Mutating a nanobody against a sigma-70 region 4 protein

The target is an RNA polymerase sigma-70 region 4 domain-containing protein from Eubacterium: MDTKKMFEEYWNNKAKIVLCENLIENRKMDMLPSMTQTLSHAPKGKGNESGVERSVIDRMEDDLIISYTNTMEKAKASITAVDKLLKVLNPKARGIVEERYIEKGTVEEIAEKFDLSVSTVNRTIKNTFETLDRISQYIV

The starting nanobody, numbered sequentially along its chain: QVQLQESGGGLVQAGGSLRLSCAVSGISFRIYLMYWYRQAPGKQRELVAIIISPDLTIYADSAKGRFTISRDNTKNTVYLQMDNLKPEDTAVYYCNALKRYGNYWGQGTQVTVSS

Folding the sequences together gives this model.
């Protein structure tokens, strides 16, 4: 598993959740005017076409809403996995990785904050992800 | 303690432009994900734009091609440049800042686009 990539995508996955929530709401609103208009234009009684179309849509759930929901759930799972992986790190490694990938600090800022050399920060990050890559299947 | 303050709203003629600002203040603050919502009277809140980084922005269909979200990390401020404004853009515009453990909202700024 590429745990470094999971950390790099943390904020992208948070943005996907915001976007997917909005797309779901917009799709629901679009279906409301269409559903209202269809009901208004179903003058052929319980119209074979109108009734069947409504029944199919109701039973199958909207394909776009399903797709957006699945994307959102995958993004949530990835965020949860990052949080779980952070919890198994010792406090120093966790702090460095959090600052680099979650707080988006530069290596130079992290080195100053933790009173370490840039070389030590980079080595700590590398070793941390090598360890996480080996053990992630038992945690995630 | 973390505060978001929107500004730059006002009255503008259709076809005009406005630039909204969202200044974030508080103790030791970093902005990672910022976005704008808007809400017109009697309507549900609607996403306008998301910014994750200077190179990664996402726009709602209603905003594409007319609105530009940007940020100035030295000022902890996010901007929404709104061009070719239409009456249907009339709404209160809210900014939102998402941190790892917090979601912060501004008070909103009124944008009114007249015909």
């Amino acid at each position: 598993m590429d745990t470094k990539k999971m950390f790099e995508e943390y904020w992208n996955n948070k943005a996907k959740i915001v976007l997917c929530e909005n797309l779901i709401e917009n799709r629901k609103m679009d279906m409301l005017p269409s559903m209202t208009q269809t009901l208004s234009h179903a003058p052929k009684g319980k119209g074979n076409e109108s009734g069947v179309e409504r029944s199919v849509i109701d039973r199958m759930e909207d394909d776009l809403i399903i797709s957006y929901t699945n994307t959102m759930e995958k993004a949530k799972a990835s965020i949860t996995a990052v949080d779980k992986l952070l919890k198994v790190l010792n406090p120093k490694a966790r702090g460095i990785v959090e600052e680099r990938y979650i707080e988006k600090g530069t290596v130079e800022e992290i080195a100053e904050k933790f009173d370490l050399s840039v070389s030590t920060v980079n080595r700590t990050i590398k070793n941390t992800f090598e360890t996480l890559d080996r053990i992630s299947q038992y945690i995630v | 303690q973390v505060q978001l303050q929107e500004s730059g709203g006002g009255l503008v003629q259709a076809g005009g432009s406005l630039r909204l600002s969202c200044a974030v203040s508080g103790i030791s603050f970093r902005i990672y994900l910022m976005y704008w919502y808007r809400q017109a009277p009697g309507k549900q809140r609607e996403l306008v734009a998301i910014i994750i980084s200077p190179d990664l922005t996402i726009y709602a269909d209603s905003a594409k091609g007319r609105f530009t979200i940007s940020r100035d990390n030295t000022k902890n401020t996010v901007y929404l440049q709104m061009d070719n404004l239409k009456p249907e853009d009339t709404a209160v515009y809210y900014c939102n800042a998402l941190k790892r453990y917090g979601n912060y909202w501004g008070q909103g700024t009124q944008v009114t686009v007249s015909s």

All structures and changes in binding described here are computed, not measured.

1. The binder's Lys99, in CDR3, only grazes target Trp11. What does K99R do? Prediction: The mutation is strongly deleterious, and the starting design remains the incumbent. No reliable pose emerges, so contacts cannot explain why keeping the positive charge is not enough.

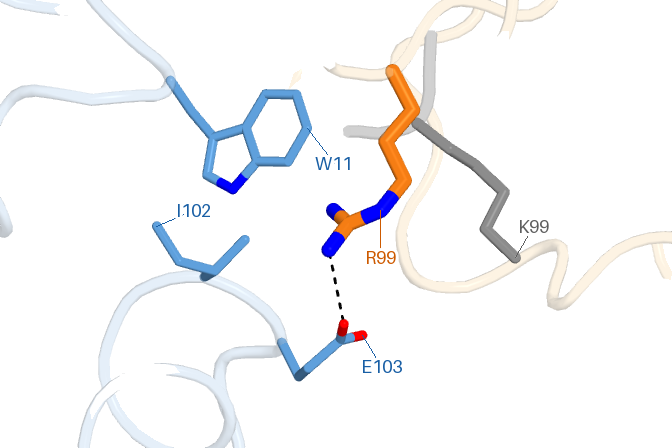
K99R near target Trp11, Ile102 and Glu103, with the old side chain gray, the new one orange and target residues blue. Throughout, dashed lines are the polar contacts of just the one model drawn; the text goes by what most predictions agree on, which may be fewer bonds.

2. In CDR1, Tyr32 lies against target Trp11, Glu103 and Lys104 and hydrogen-bonds to the Glu103 backbone. How does Y32P fare? Prediction: It is beneficial and becomes the incumbent. Proline keeps the Trp11 and Lys104 packing without the hydrogen bond. Its ring restricts the backbone, which may steady the loop.

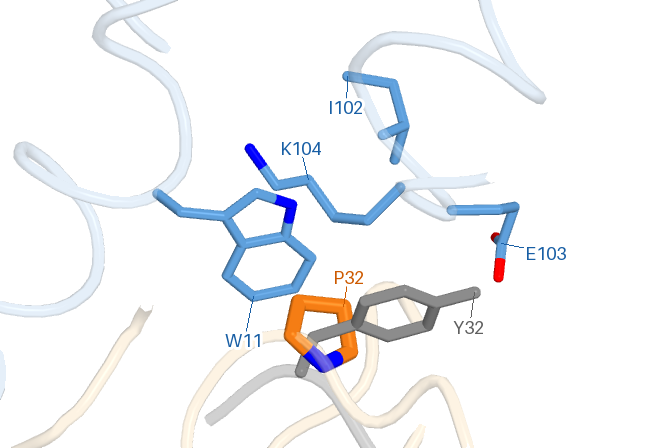
Y32P with target Trp11, Ile102, Glu103 and Lys104.

3. Binder Arg30 (CDR1) skims the target around Lys104, and Ile52 (CDR2) meets target Trp11, Asn12 and Ala15. In CDR3, Arg100 forms salt bridges with target Asp83 and Glu98 and rests on Ile102, while Tyr101 has no lasting contact. What follows from R30V+I52L+R100Y+Y101R? Prediction: The calculation strongly disfavors the set and finds no dependable pose. Removing Arg100's charge is a plausible cause, though nothing isolates it.

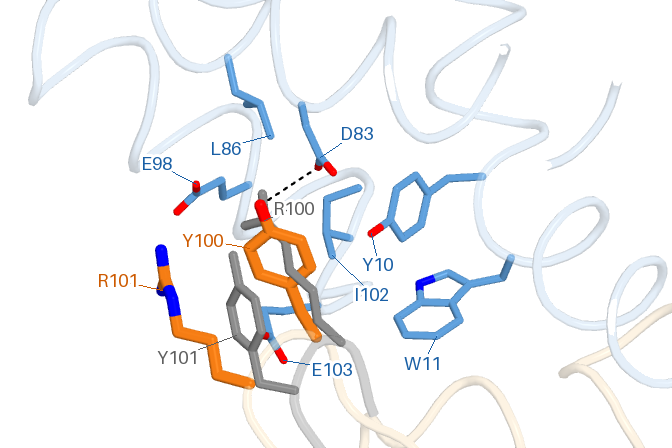
R100Y+Y101R with target Asp83, Glu98 and Ile102.

4. Binder Phe29 (CDR1) brushes target Glu109, and Asp55 (CDR2) has no stable partner. What about F29R+D55G? Prediction: Affinity increases, and both mutations are kept. Arg29 pairs with target Glu99 and hydrogen-bonds to the Glu103 backbone, despite the like charge of Lys113 nearby. Binder Arg30 and Arg100 also gain hydrogen bonds. Gly55 makes no steady contact, though it could contribute through loop shape.

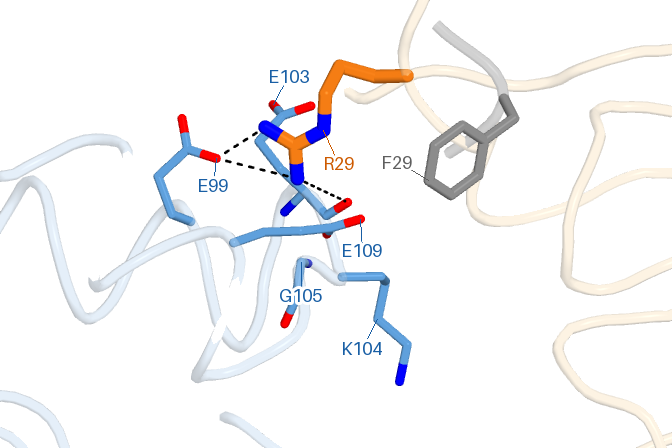
F29R with target Glu99, Glu103 and Glu109, the old binder laid onto the new pose.

5. Binder Ile52 contacts target Trp11, Asn12 and Ala15, and Leu98 (CDR3) contacts target Trp11 and Lys14. What is the effect of I52L+L98D? Prediction: The pair is neutral, so the incumbent stands. Leu52 loses Ala15, while Asp98 stays against Trp11 and forms a salt bridge with Lys14. The new charge pair may merely offset lost packing.

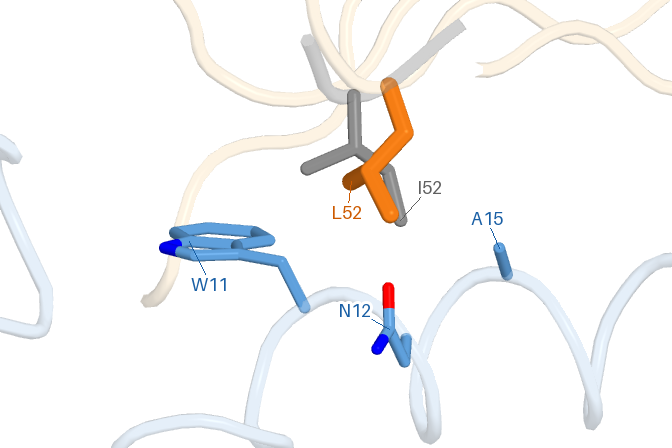
I52L with target Trp11, Asn12 and Ala15.

6. Binder Arg30 hydrogen-bonds to the backbone of target Lys104, and Ile50 (CDR2) covers target Ala15 and Val18. Where does R30K+I50T lead? Prediction: Affinity decreases sharply, and the pair is dropped. Neither new residue holds a contact, and binder framework residue Leu47 loses its packing on target Leu19 and its hydrogen bond to Asn22. Lysine lacks arginine's broad hydrogen-bonding group, and small, polar threonine probably suits the nonpolar helix face poorly.

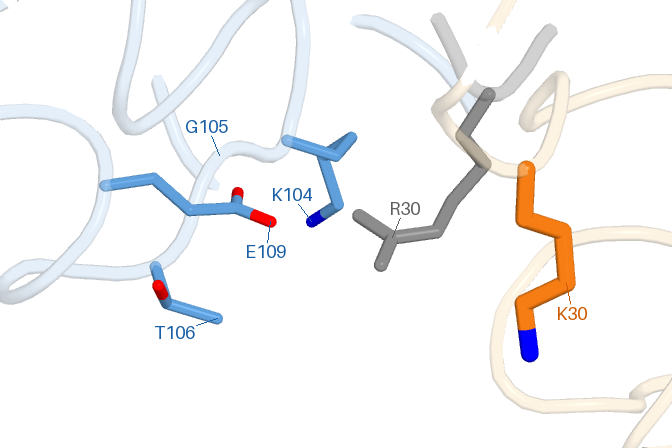
R30K with target Lys104, Thr106 and Glu109.

7. Binder Arg29 engages target Glu99 and Glu103 while lying near Lys113, and Tyr35 (CDR1) leans on target Val18. How does R29S+Y35P compare? Prediction: It is favored and becomes the incumbent. Both new residues make only glancing contact, and binder Leu98 loosens its packing. However, binder Leu47 reaches target Val18, Gln44 reaches target Glu25, and Lys99 forms a salt bridge with target Glu103. The benefit may come from the binder settling differently.

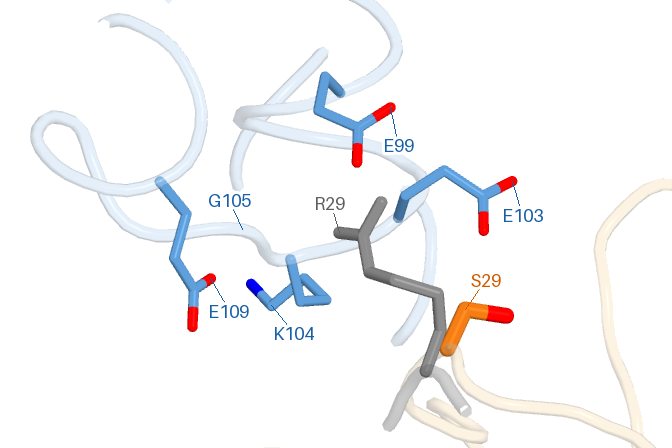
R29S with target Glu99, Glu103 and Glu109.

8. In CDR2, Pro54 grazes target Lys104 and Ile58 sits on target Leu19. What does P54D+I58T change? Prediction: The pair is harmless but brings no gain, and is not kept. Thr58, branched like isoleucine, still meets Leu19, which suggests some tolerance there. Asp54 finds no steady partner.

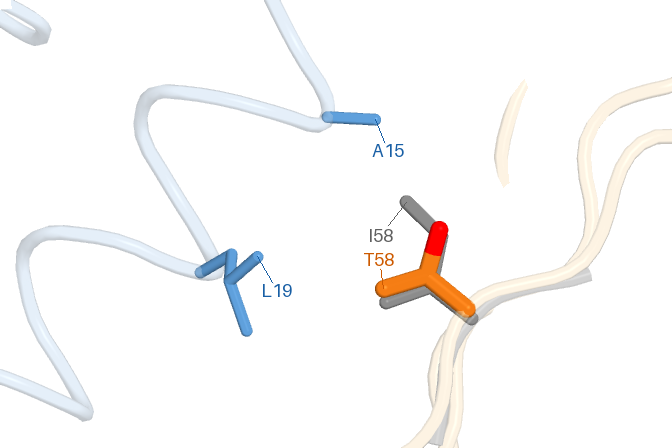
I58T with target Ala15 and Leu19.

9. Binder Arg30 now bonds to the target's Lys104 backbone and pairs with Glu109, while Pro32 contacts target Trp11 and Lys104. What happens with R30V+P32Y? Prediction: The combination is harmful and is discarded. Val30 cannot make either polar interaction. Tyr32 touches the same residues as proline, but round 2 suggests this reversal also carries a cost.

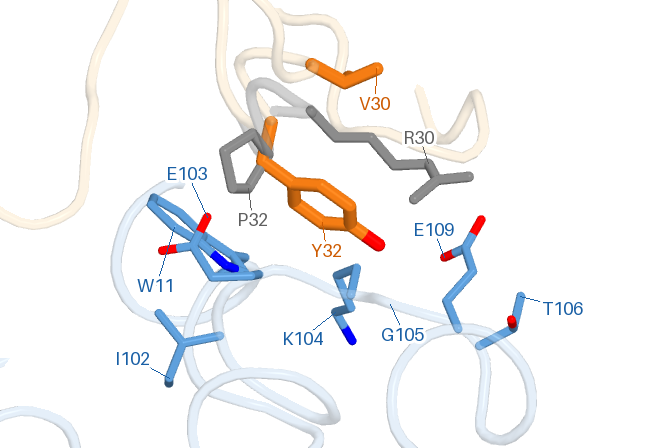
R30V+P32Y with target Trp11, Lys104 and Glu109.

10. Binder Leu33 (CDR1) nestles against target Trp11, Lys14 and Ala15, and Leu98 skims target Trp11 and Val18. How is L33F+L98I rated? Prediction: It is neutral, leaving the incumbent in place. Phe33 extends to Val18 and Ile98 packs against Trp11 and Lys14, but binder Ile52 loses Ala15. An aromatic ring seems to fit, with packing redistributed more than improved.

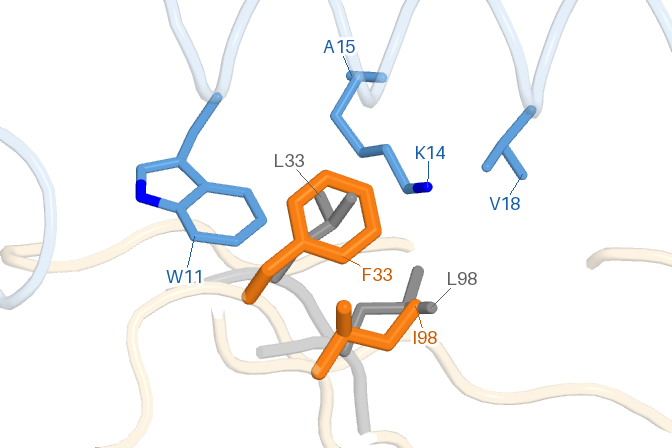
L33F+L98I with target Trp11, Lys14, Ala15 and Val18.

11. Binder Arg30 holds target Lys104 and Glu109, and Leu33 lies on the Trp11 helix. In CDR2, Pro54 and Leu56 brush target Lys104 and Asn12, respectively. What comes of R30Y+L33W+P54T+L56F? Prediction: The set is highly deleterious and is rejected, with no trustworthy pose. Tryptophan may be too bulky, or Arg30 may be missed; the effects cannot be separated.

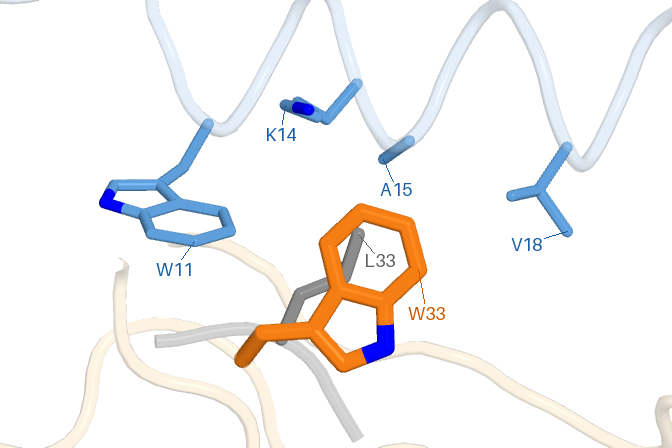
L33W with target Trp11, Lys14, Ala15 and Val18.

12. Binder Leu33 and Ile52 share target Trp11 and Ala15, Ser53 (CDR2) grazes target Lys104, and Arg30 retains its polar contacts. What about R30A+L33I+I52F+S53I? Prediction: Affinity decreases steeply, so the incumbent stays. The pose is uncertain, but reshaping adjacent nonpolar side chains while removing Arg30 could spoil the fit.

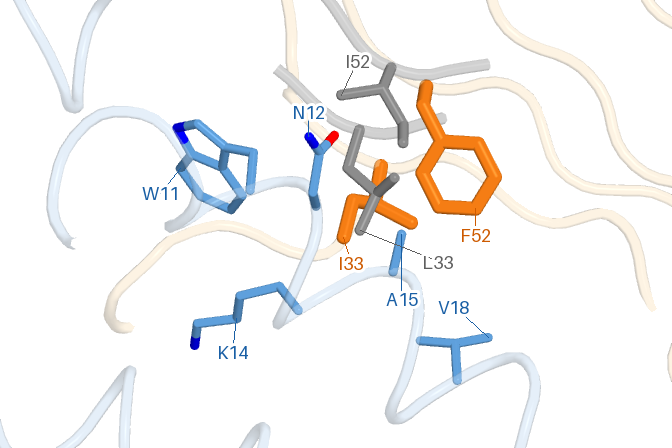
L33I+I52F with target Trp11, Asn12, Lys14 and Ala15.

13. With binder Leu33 against target Trp11, Lys14 and Ala15, and Ser53 just reaching target Lys104, what does L33K+S53G do? Prediction: It is very harmful and is set aside. No convincing pose forms. Lysine would bring a positive charge into nonpolar packing beside target Lys14, and glycine may loosen CDR2.

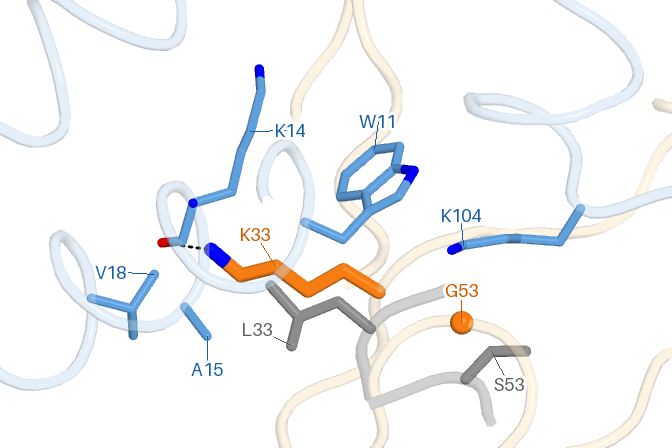
L33K+S53G with target Trp11, Lys14, Ala15 and Lys104.

14. Binder Pro32 and Leu33 both rest on target Trp11, which Leu98 only skims, and Leu56 brushes target Asn12. How does P32W+L33K+L56Y+L98V fare? Prediction: The calculation heavily disfavors it, and the incumbent holds. The pose is again unreliable. Sharing L33K with round 13 strengthens suspicion of that lysine, although losing the proline could also matter.

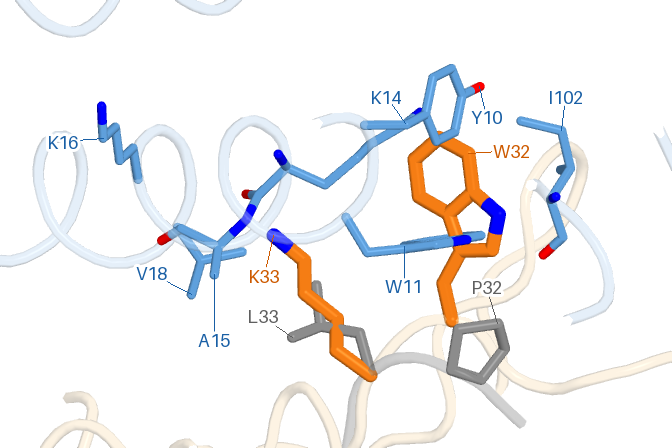
P32W+L33K with target Trp11, Lys14 and Ala15, the variant laid onto the earlier design's pose.

15. Binder Pro54 lightly touches target Lys104, and Lys99 pairs with target Glu103. What results from P54E+K99D? Prediction: The pair is deleterious and is not adopted. Glu54 gains a salt bridge to Lys104, but Asp99 loses Glu103 and binder Arg100 loses target Asp83. Placing an acid beside an acidic target patch probably outweighs the gain.

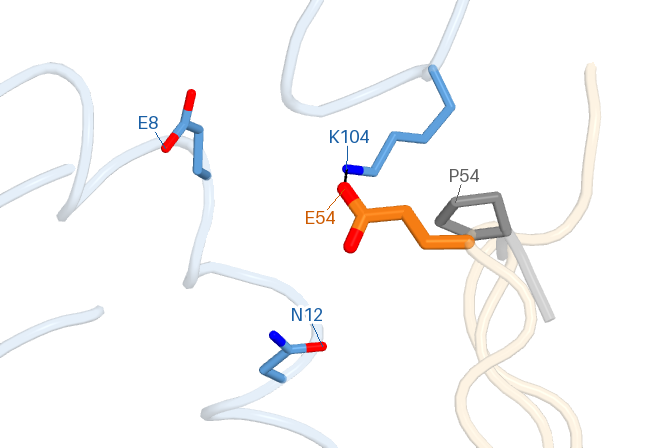
P54E with target Glu8, Asn12 and Lys104.

16. Binder Arg30 pairs with target Glu109, and Arg100 with target Asp83 and Glu98. Pro32 contacts target Trp11 and Lys104, and Leu98 grazes target Trp11 and Val18. What does R30E+P32L+L98R+R100M yield? Prediction: Affinity decreases greatly, and none is kept. Leu32 and Arg98 touch much as their predecessors do. Glu30 only brushes target Glu103, while Met100 packs against target Tyr10, Leu86 and Ile102. That packing seems a poor exchange for the lost salt bridges.

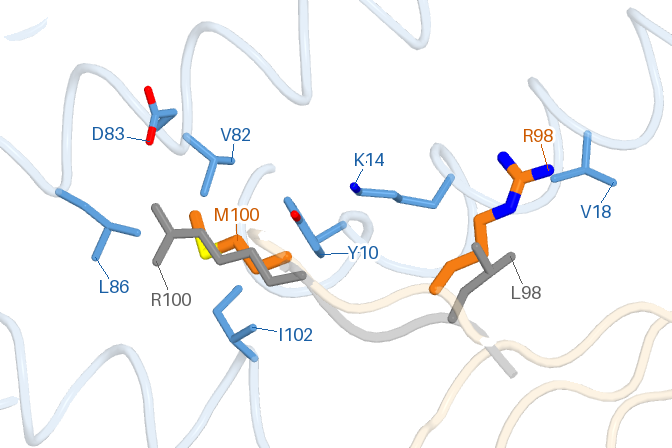
L98R+R100M with target Tyr10, Lys14, Asp83, Leu86 and Ile102.

17. Binder Ser29 and Leu56 skim target Glu103 and Asn12, respectively; Leu33 contacts target Trp11, Lys14 and Ala15; and Lys99 pairs with target Glu103. What follows from S29R+L33Y+L56S+K99R? Prediction: The set is helpful and becomes the incumbent. Arg29 recovers target Glu99 and the Glu103 backbone, Tyr33 preserves leucine's contacts, and Ser56 has no steady partner. Arg99 adds packing to the Glu103 salt bridge, and binder Pro32 reaches target Ile102 and Glu103. Closer engagement of this patch may explain the gain, but no single mutation can be credited. Given round 1, the effect of K99R apparently depends on its surroundings.

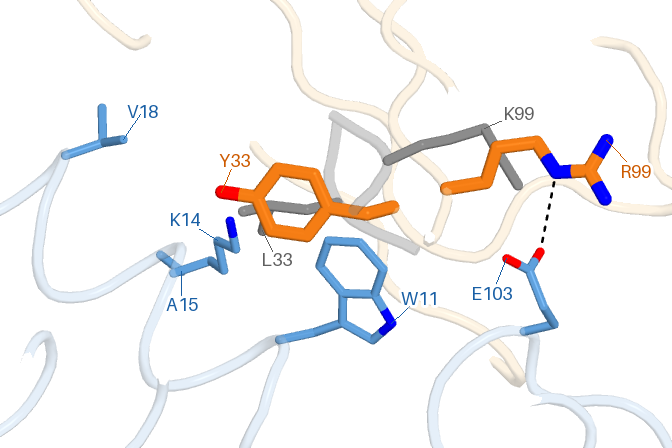
L33Y+K99R with target Trp11, Lys14, Ala15 and Glu103.

18. Binder Tyr59 (CDR2) grazes target Leu19. Arg100 pairs with target Asp83 and Glu98, rests on Ile102 and hydrogen-bonds to Tyr10 and Glu103. What is the effect of Y59M+R100H? Prediction: It is neutral, and the incumbent remains. Met59 has no lasting contact. His100 hydrogen-bonds to both acids and keeps the Ile102 packing, suggesting that a hydrogen-bond donor can stand in for the charge.

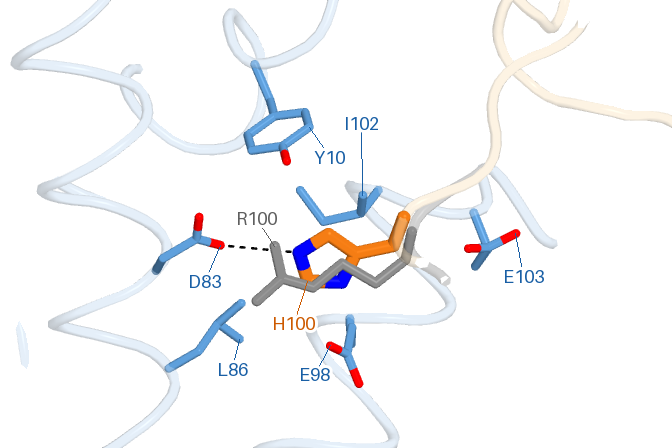
R100H with target Tyr10, Asp83, Glu98 and Ile102.

The best design comes from round 17 and carries F29R+Y32P+L33Y+Y35P+D55G+L56S+K99R. It has a confidently modelled interface and is predicted to bind far better than the start: QVQLQESGGGLVQAGGSLRLSCAVSGISRRIPYMPWYRQAPGKQRELVAIIISPGSTIYADSAKGRFTISRDNTKNTVYLQMDNLKPEDTAVYYCNALRRYGNYWGQGTQVTVSS

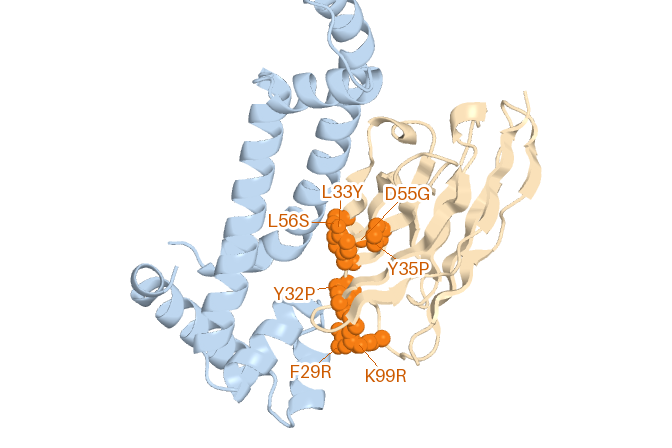
The final complex, with the target pale blue, the binder pale orange and side chains that differ from the start as orange spheres.

The predictions favor a binder that covers the target's helix face from Trp11 to Leu19 with largely nonpolar side chains. Proline at binder position 32 is the only improvement tested alone. Position 33 accepts leucine, phenylalanine or tyrosine, supported by Leu47, Ile50 and Ile52, while positions 58 and 98 tolerate some polarity.

For the target's acidic patch, the predictions favor arginine at binder position 100, or comparably histidine, facing Asp83 and Glu98. They also favor a positive residue at 99 facing Glu103, with arginine succeeding only in the later background. Arg29 reaches target Glu99, though serine also appears in an improved design. Arg30 is not among the final contacts, yet every variant replacing it is disfavored, always alongside other mutations. With the same caveat, the calculations argue against lysine, tryptophan or isoleucine at 33, threonine at 50, an acid at 99, and methionine or tyrosine at 100.